# Tuning a nanobody against a sigma-70 region 4 protein

The target is an RNA polymerase sigma-70 region 4 domain-containing protein from Ruminococcus.

Target sequence: MTTTDEVKDYLRQAYKLDRRLQREQRKLEQLQSKVRYVSPSFEGMGGHGSDDKMSKAVADIIERTQRVQELTATYTARYGEIEQAIHSLHDDVLEEVLELRYLQYLKWDKIAERMNYTERHITRLHGIALKKMSVNVLECHP

Starting nanobody sequence: EVQLVESGGGLVQAGGSLRLSCVASGIDISSDLMAWYRQPPGNERDWVATILNGGTGYADSVKGRFTVSRDNAKNTLYLQMNSLEPEDTATYYCWDKKRRIWGQGTLVTVSS

Computed backbone of the complex, before any changes:
Amino acid sequence: MTTTDEVKDYLRQAYKLDRRLQREQRKLEQLQSKVRYVSPSFEGMGGHGSDDKMSKAVADIIERTQRVQELTATYTARYGEIEQAIHSLHDDVLEEVLELRYLQYLKWDKIAERMNYTERHITRLHGIALKKMSVNVLECHP
Amino acid sequence: EVQLVESGGGLVQAGGSLRLSCVASGIDISSDLMAWYRQPPGNERDWVATILNGGTGYADSVKGRFTVSRDNAKNTLYLQMNSLEPEDTATYYCWDKKRRIWGQGTLVTVSS
């Protein structure tokens, strides 16, 4: 028996992975920016220690790039799985509520505005969608 | 109007190659995270490949056979598919993460 809480946790995975991906991309950009500044300053100097810092910076960039690539694969695969699961509802209105909430991360008031419903009606539709998703998730359970 | 349009699908023999294109209009995709997915007949949609600034990623089933790339001047995403196998038969879709939009798909059929 799959509860609506388990369905919410499943649907939230795209958001969690997207946030992690964005954070790792920002860290990579920050490291790349530091190399650019160090490289121009380093051109006019032959200081020891600066070579060690440059080598570590390059190593950190390589490691972070690998993390971003791995996280991109995980996020992209999970996004497709969740999108397909939402579309298995075969109900355009319920699908749109879930897509806007869990794949576009809209707040309830923005979903209501987008769909021309009251917020109360959107949360009612959301509950219906979660219930139907819990049936579909059980069918996918081996 | 904003859209992604895939093309280049068709019938090909096993061992063959195809290059898929995804042309974007109404938006600039040159810095976006873009992906290819595929949906085999009667099956769930599977991730295939992703391209972003700083690199590419591939599903294990296509590594070494498929290459994702883009041409910013043409605002186009590509998927080069080599050594095709019957299990690669699917409708292929491109996807833009920033705007959460899909193309209409292009069918690839690989015969034995």

Every structure and binding effect described here is a computed prediction, not a measurement.

## Mutant 1: L33D/L52I

L33D/L52I (numbered sequentially along the chain) — predicted call: far worse than the starting design. The nanobody's Leu33, in CDR1, rests against target Thr72, while Leu52, in CDR2, only grazes target Gln25, Val68 and Thr72. With both replaced, the nanobody has no reliable modelled position on the target.

Aspartate puts a charge where a hydrophobic side chain meets a helix, and burying an unpaired charge is usually costly. That makes L33D the natural suspect, although its effect cannot be separated from that of L52I. The starting design remains the parent, the best design so far and the basis for the next mutant.

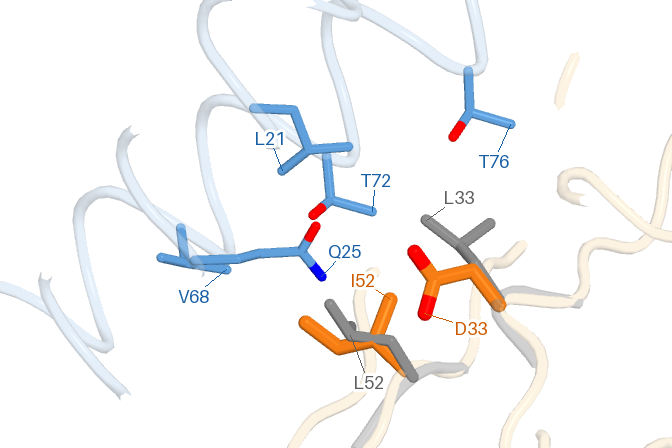
L33D and L52I laid onto the parent's pose, with old side chains in gray, new ones in orange and target Leu21, Gln25, Val68, Thr72 and Thr76 in blue. The close-ups each come from a single predicted structure, whose polar contacts are dashed; only those that persist from model to model count as bonds in the text.

## Mutant 2: T56W

The predicted effect of T56W on binding is detrimental. Thr56 in CDR2 sits at the rim of the interface, just brushing target Gln69. Tryptophan offers much more surface, yet the mutant settles into no clear binding mode. The large ring may be hard to accommodate in this part of the loop. Thr56 stays.

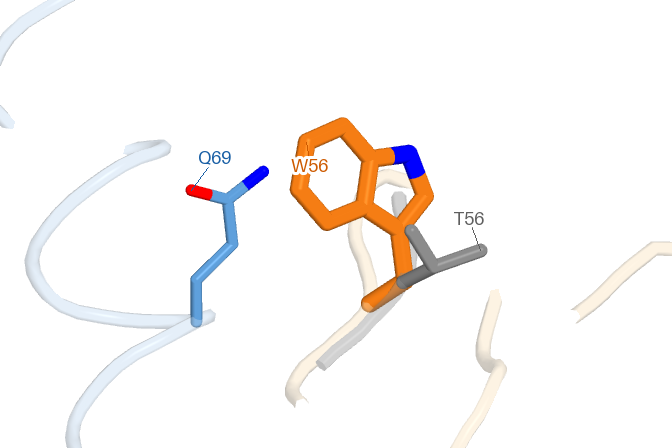
T56W beside target Gln69.

## Mutant 3: L33I/R100T

Against the parent, L33I/R100T likely wins on predicted binding. Ile33 keeps the leucine's hydrophobic character and its contact with target Thr72. The change in CDR3 is more drastic. Arg100 forms a salt bridge with target Asp18, lies against Tyr79, and hydrogen bonds to Tyr105 and the backbone of Leu103, whereas Thr100 merely skims target Tyr79 and Gln104.

Elsewhere, the nanobody's Leu52 settles onto target Gln69 and Thr72. Its Thr50 loses contact with target Thr72, and its Trp102 gives up both packing against Tyr79 and a hydrogen bond to Glu83.

With so much lost, the contacts do not readily explain the gain. Exposed polar interactions can be worth little because water competes for them, and closer CDR2 packing may compensate, but neither substitution can be credited alone. L33I/R100T becomes the parent.

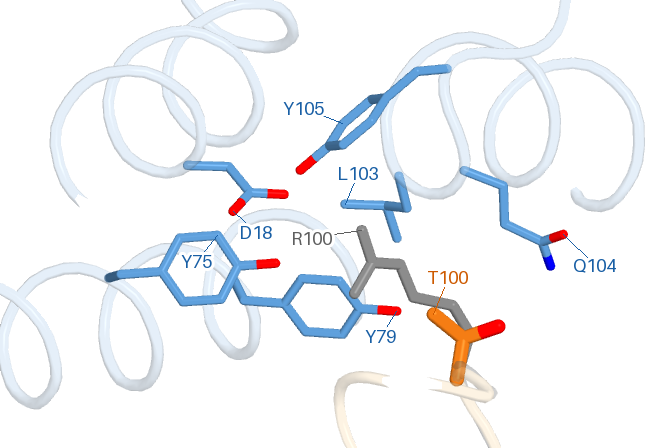
R100T with target Asp18, Tyr75, Tyr79, Leu103, Gln104 and Tyr105.

## Mutant 4: G55S

G55S — predicted call: far worse. Gly55 in CDR2 makes only glancing contact with target Gln69, yet a serine here leaves the modelled complex uncertain. Glycine fits tight spaces and allows backbone angles that strain other residues, and either property could matter in this loop. The parent keeps Gly55.

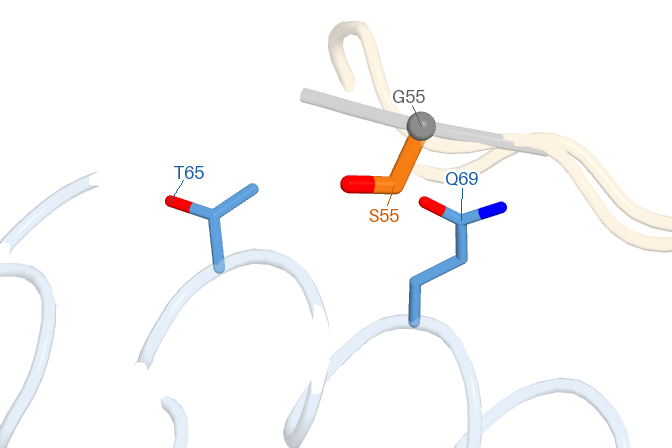
G55S laid onto the parent's pose, near target Thr65 and Gln69.

## Mutant 5: G55D/T100S

The expected effect of G55D/T100S on binding is strongly detrimental. Both nanobody residues are lightly engaged in the parent, Gly55 with target Gln69 and Thr100 with target Tyr79 and Gln104. The mutant cannot be placed with confidence.

T100S removes only a methyl group, while G55D adds bulk and charge where serine alone is already poorly tolerated. Losing the glycine is therefore the likelier cause. Neither substitution is kept.

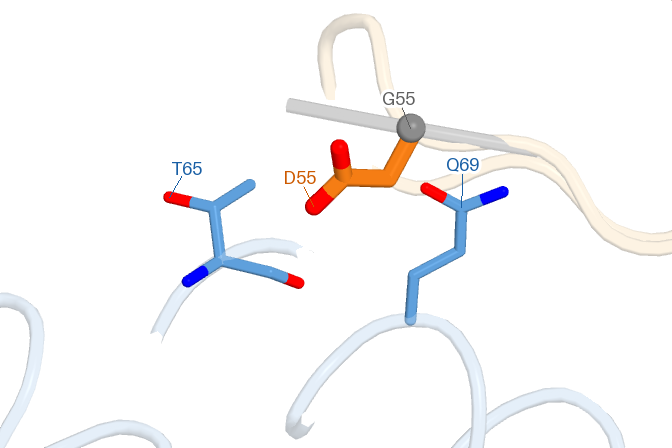
G55D laid onto the parent's pose, near target Thr65 and Gln69.

## Mutant 6: A35V/K97I

Against the parent, A35V/K97I is predicted to lose heavily on binding. Ala35 in CDR1 fits against target Thr76. Lys97 in CDR3 forms a salt bridge with target Asp18 and lies along Tyr75, a double role suited to its charged tip and long hydrocarbon stem.

No convincing complex emerges for the mutant. Isoleucine cannot pair with the target's aspartate, and valine may crowd a space that fits alanine, so either could be responsible. The parent is unchanged.

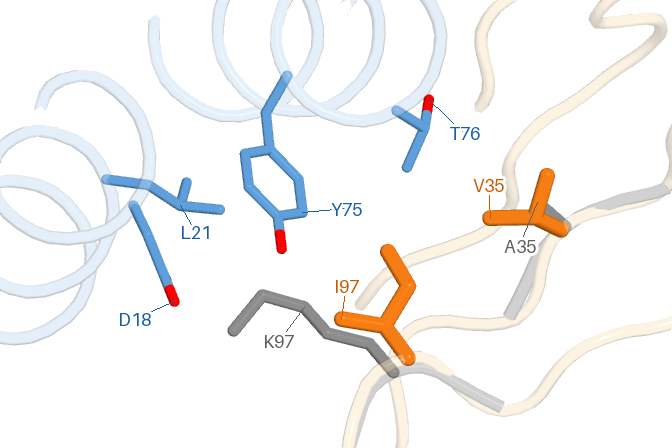
A35V and K97I laid onto the parent's pose, with target Asp18, Leu21, Tyr75 and Thr76.

## Mutant 7: G55A

G55A — predicted call: worse. Ala55 makes fuller contact with target Gln69 than glycine does, and the nanobody's Trp102 regains its hydrogen bond to target Glu83. In exchange, framework Trp47 loses a hydrogen bond to target Thr76, and Leu52 in CDR2 no longer sits against target Gln69.

Even a methyl group seems enough to alter how the nanobody is seated, so a new local contact can come with a net loss. Gly55 stays.

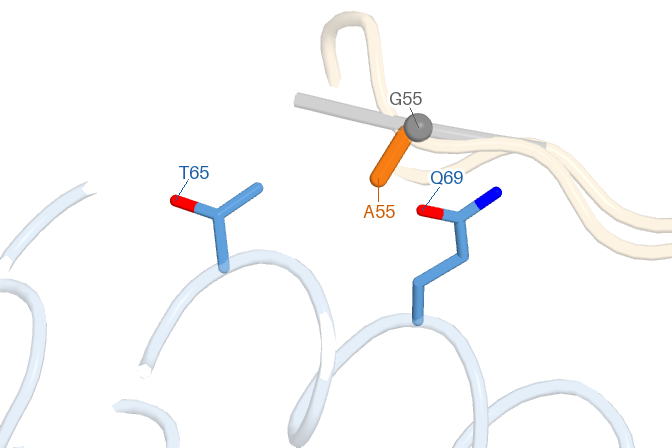
G55A with target Thr65 and Gln69.

## Mutant 8: T56G

The computed effect of T56G on binding is favorable. Neither the parent's Thr56 nor the new glycine holds a steady contact with the target, so contacts do not explain the result.

Glycine may let CDR2 adopt a more comfortable shape. That would fit the loss with tryptophan at the same position, though it remains an inference. T56G joins L33I/R100T in the new parent.

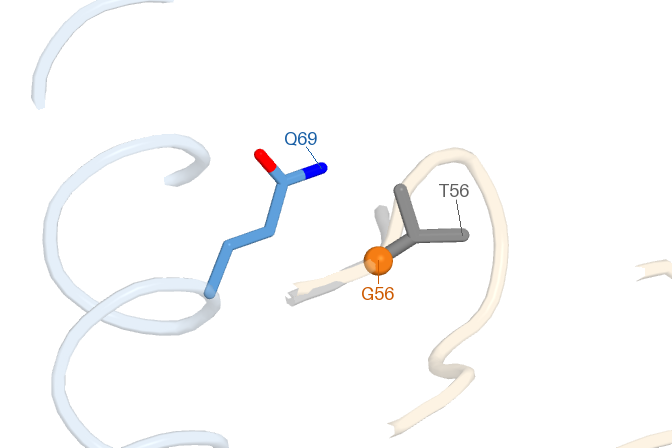
T56G with target Gln69.

## Mutant 9: R99H/T100R

Against the parent, R99H/T100R likely ties on predicted binding. CDR3 position 99 has no lasting contact with the target as either arginine or histidine. Thr100 only brushes target Tyr79, Leu103 and Gln104, and restoring arginine brings back the salt bridge to Asp18 and the hydrogen bond to the Leu103 backbone.

Those interactions yield no net advantage. Perhaps they only repay the cost of desolvating and ordering a flexible side chain, or perhaps R99H offsets a gain. The parent stays as it is.

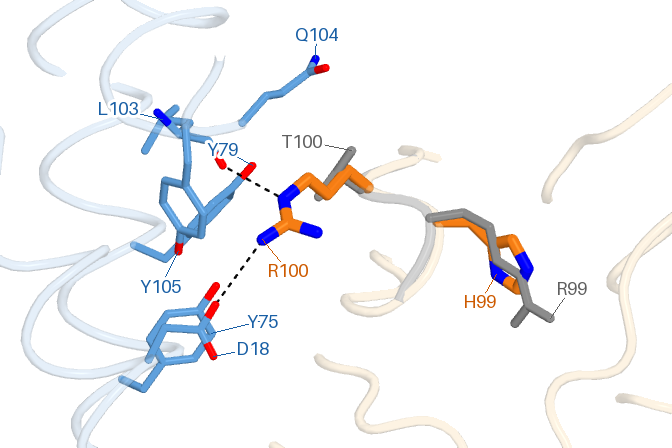
R99H and T100R with target Asp18, Tyr75, Tyr79, Leu103, Gln104 and Tyr105.

## Mutant 10: G55L/K97Q

G55L/K97Q — predicted call: far worse. Leucine replaces the CDR2 glycine next to target Gln69, and glutamine replaces the CDR3 lysine that engages target Asp18 and Tyr75. The resulting complex is too uncertain for its contacts to be read.

Glutamine is long and polar but lacks the charge for a salt bridge. However, replacing Gly55 is harmful even alone, so this mutant cannot show how much the lysine matters. Both substitutions are dropped.

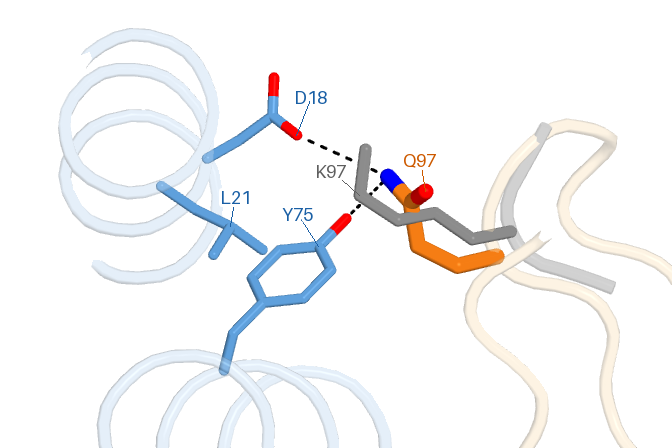
K97Q with target Asp18, Leu21 and Tyr75.

## Mutant 11: A35N/T50Q

The modelled effect of A35N/T50Q on binding is strongly detrimental. Ala35 in CDR1 and Thr50 in CDR2 both press against target Thr76, and Thr50 also hydrogen bonds to it. The mutant finds no dependable fit.

Two larger amide side chains converging on the same threonine may overfill the space or bury polar groups without partners. The parent is retained.

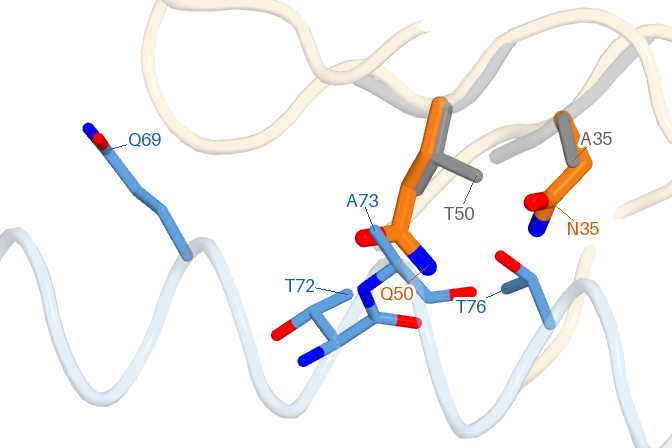
A35N and T50Q laid onto the parent's pose, with target Gln69, Thr72, Ala73 and Thr76.

## Mutant 12: L52Y

Against the parent, L52Y is expected to tie on binding. Leu52 in CDR2 lies across target Val68, Gln69 and Thr72. Tyrosine keeps those contacts and extends to target Gln25, while the nanobody's Thr50 regains contact with Thr72.

There appears to be room for an aromatic ring here, but the wider footprint brings no clear benefit. Leu52 stays.

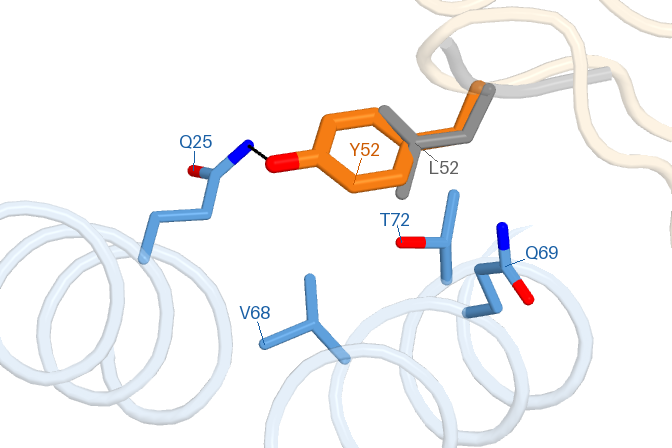
L52Y with target Gln25, Val68, Gln69 and Thr72.

## Mutant 13: T50N/R99Y/T100F

T50N/R99Y/T100F — predicted call: better. In CDR2, Thr50 touches and hydrogen bonds to target Thr76, whereas Asn50 gives up that bond and spreads across Thr72, Ala73 and Thr76. In CDR3, Phe100 turns the threonine's faint contacts with target Tyr79 and Gln104 into proper packing. Tyr99, like the arginine it replaces, makes no steady contact, and framework Tyr37 loses its packing against target Thr76.

A phenyl ring is a natural partner for the target's tyrosine, and a closer fit in both loops plausibly explains the gain, though no substitution is isolated. All three enter the new parent.

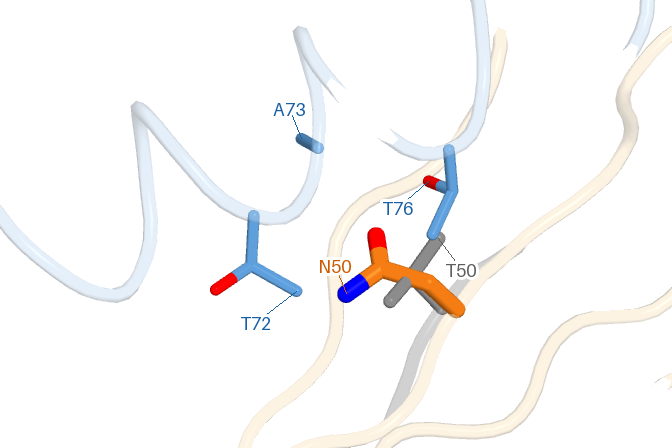
T50N with target Thr72, Ala73 and Thr76.

## Mutant 14: I33F/N50G/K97L

The predicted effect of I33F/N50G/K97L on binding is severely detrimental. Phenylalanine adds bulk where the nanobody's Ile33 meets target Thr72. Glycine removes the Asn50 side chain that covers target Thr72, Ala73 and Thr76. Leucine might mimic Lys97 against target Tyr75, but it cannot form the salt bridge to Asp18.

The mutant has no well-defined place on the target, and any of these changes could be the cause. None is carried forward.

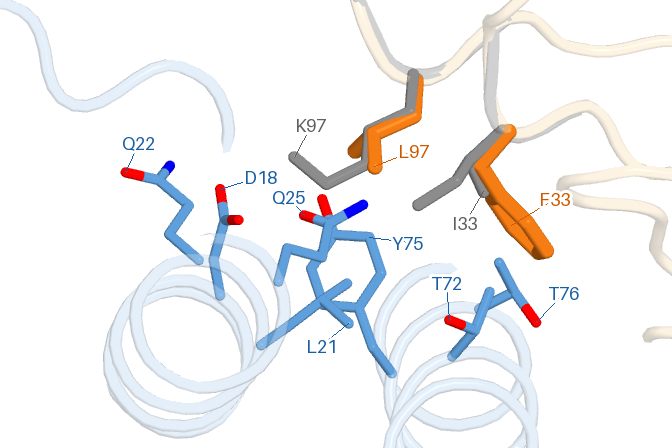
I33F and K97L laid onto the parent's pose, with target residues including Asp18, Thr72, Tyr75 and Thr76.

## Mutant 15: W95I

Against the parent, W95I likely loses on predicted binding by a wide margin. Trp95 in CDR3 nestles against target Tyr75 and Tyr79, and with isoleucine there the complex can no longer be modelled reliably.

A short, branched side chain presumably cannot span both tyrosines as the broad indole ring does. Because the substitution comes alone, the loss can be assigned to this position. Trp95 stays.

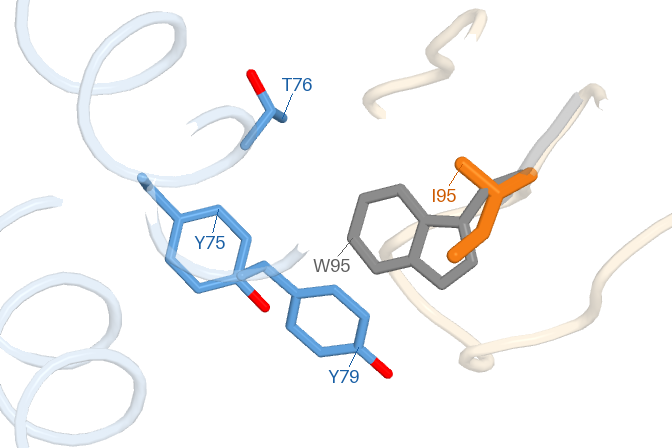
W95I laid onto the parent's pose, with target Tyr75, Thr76 and Tyr79.

## The final design

The best design overall is mutant 13, which carries L33I/T50N/T56G/R99Y/R100F relative to the start. It is predicted to bind far better than the starting nanobody, and its interface is modelled with confidence.

Final sequence: EVQLVESGGGLVQAGGSLRLSCVASGIDISSDIMAWYRQPPGNERDWVANILNGGGGYADSVKGRFTVSRDNAKNTLYLQMNSLEPEDTATYYCWDKKYFIWGQGTLVTVSS

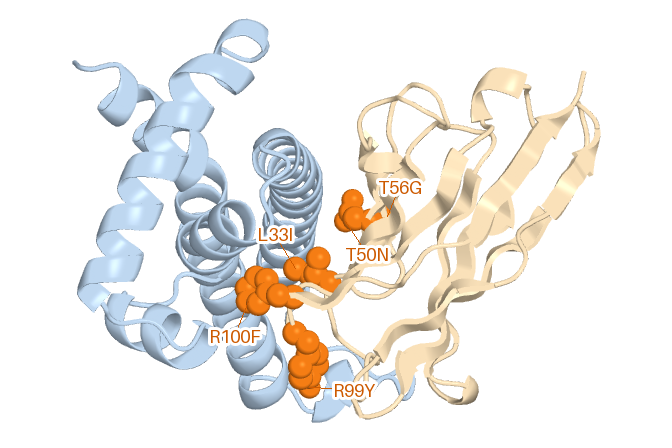
The final complex, with the target in pale blue, the nanobody in pale orange and the side chains that differ from the start as orange spheres.

## What this target wants from a binder

The predictions favor a binder that covers the target's helical face from Thr72 to Gln84 and reaches across to Asp18. In CDR3, that means a large aromatic at position 95 against target Tyr75 and Tyr79. Lysine at 97 looks worth keeping for its salt bridge to target Asp18: every mutant lacking it fares far worse, although each also carries other substitutions. Position 100 is more permissive, with phenylalanine against target Tyr79 and Gln104 in the best design, and position 99 makes no steady contact.

Around target Thr72 and Thr76, the predictions favor modestly sized nanobody side chains: an aliphatic residue at 33, alanine at 35, and asparagine or threonine at 50. Position 52 accepts leucine or tyrosine, while glycine is preferred at both 55 and 56.

The nanobody's framework also carries part of the modelled interface, though no mutant tests it. Trp47 covers target Ala73, Thr76 and Ala77, and Tyr37 meets target Gly80 and the Thr76 backbone. Glu44, Arg45 and Trp102 gather around target Glu83 and Gln84, with the arginine forming a salt bridge to Glu83.

The clearest things to avoid, according to the predictions, are a side chain at nanobody position 55, a bulky one at 56 and the loss of the ring at 95. With less certainty, they also argue against charge or extra bulk at 33, anything larger than alanine at 35, and removing the positive charge at 97.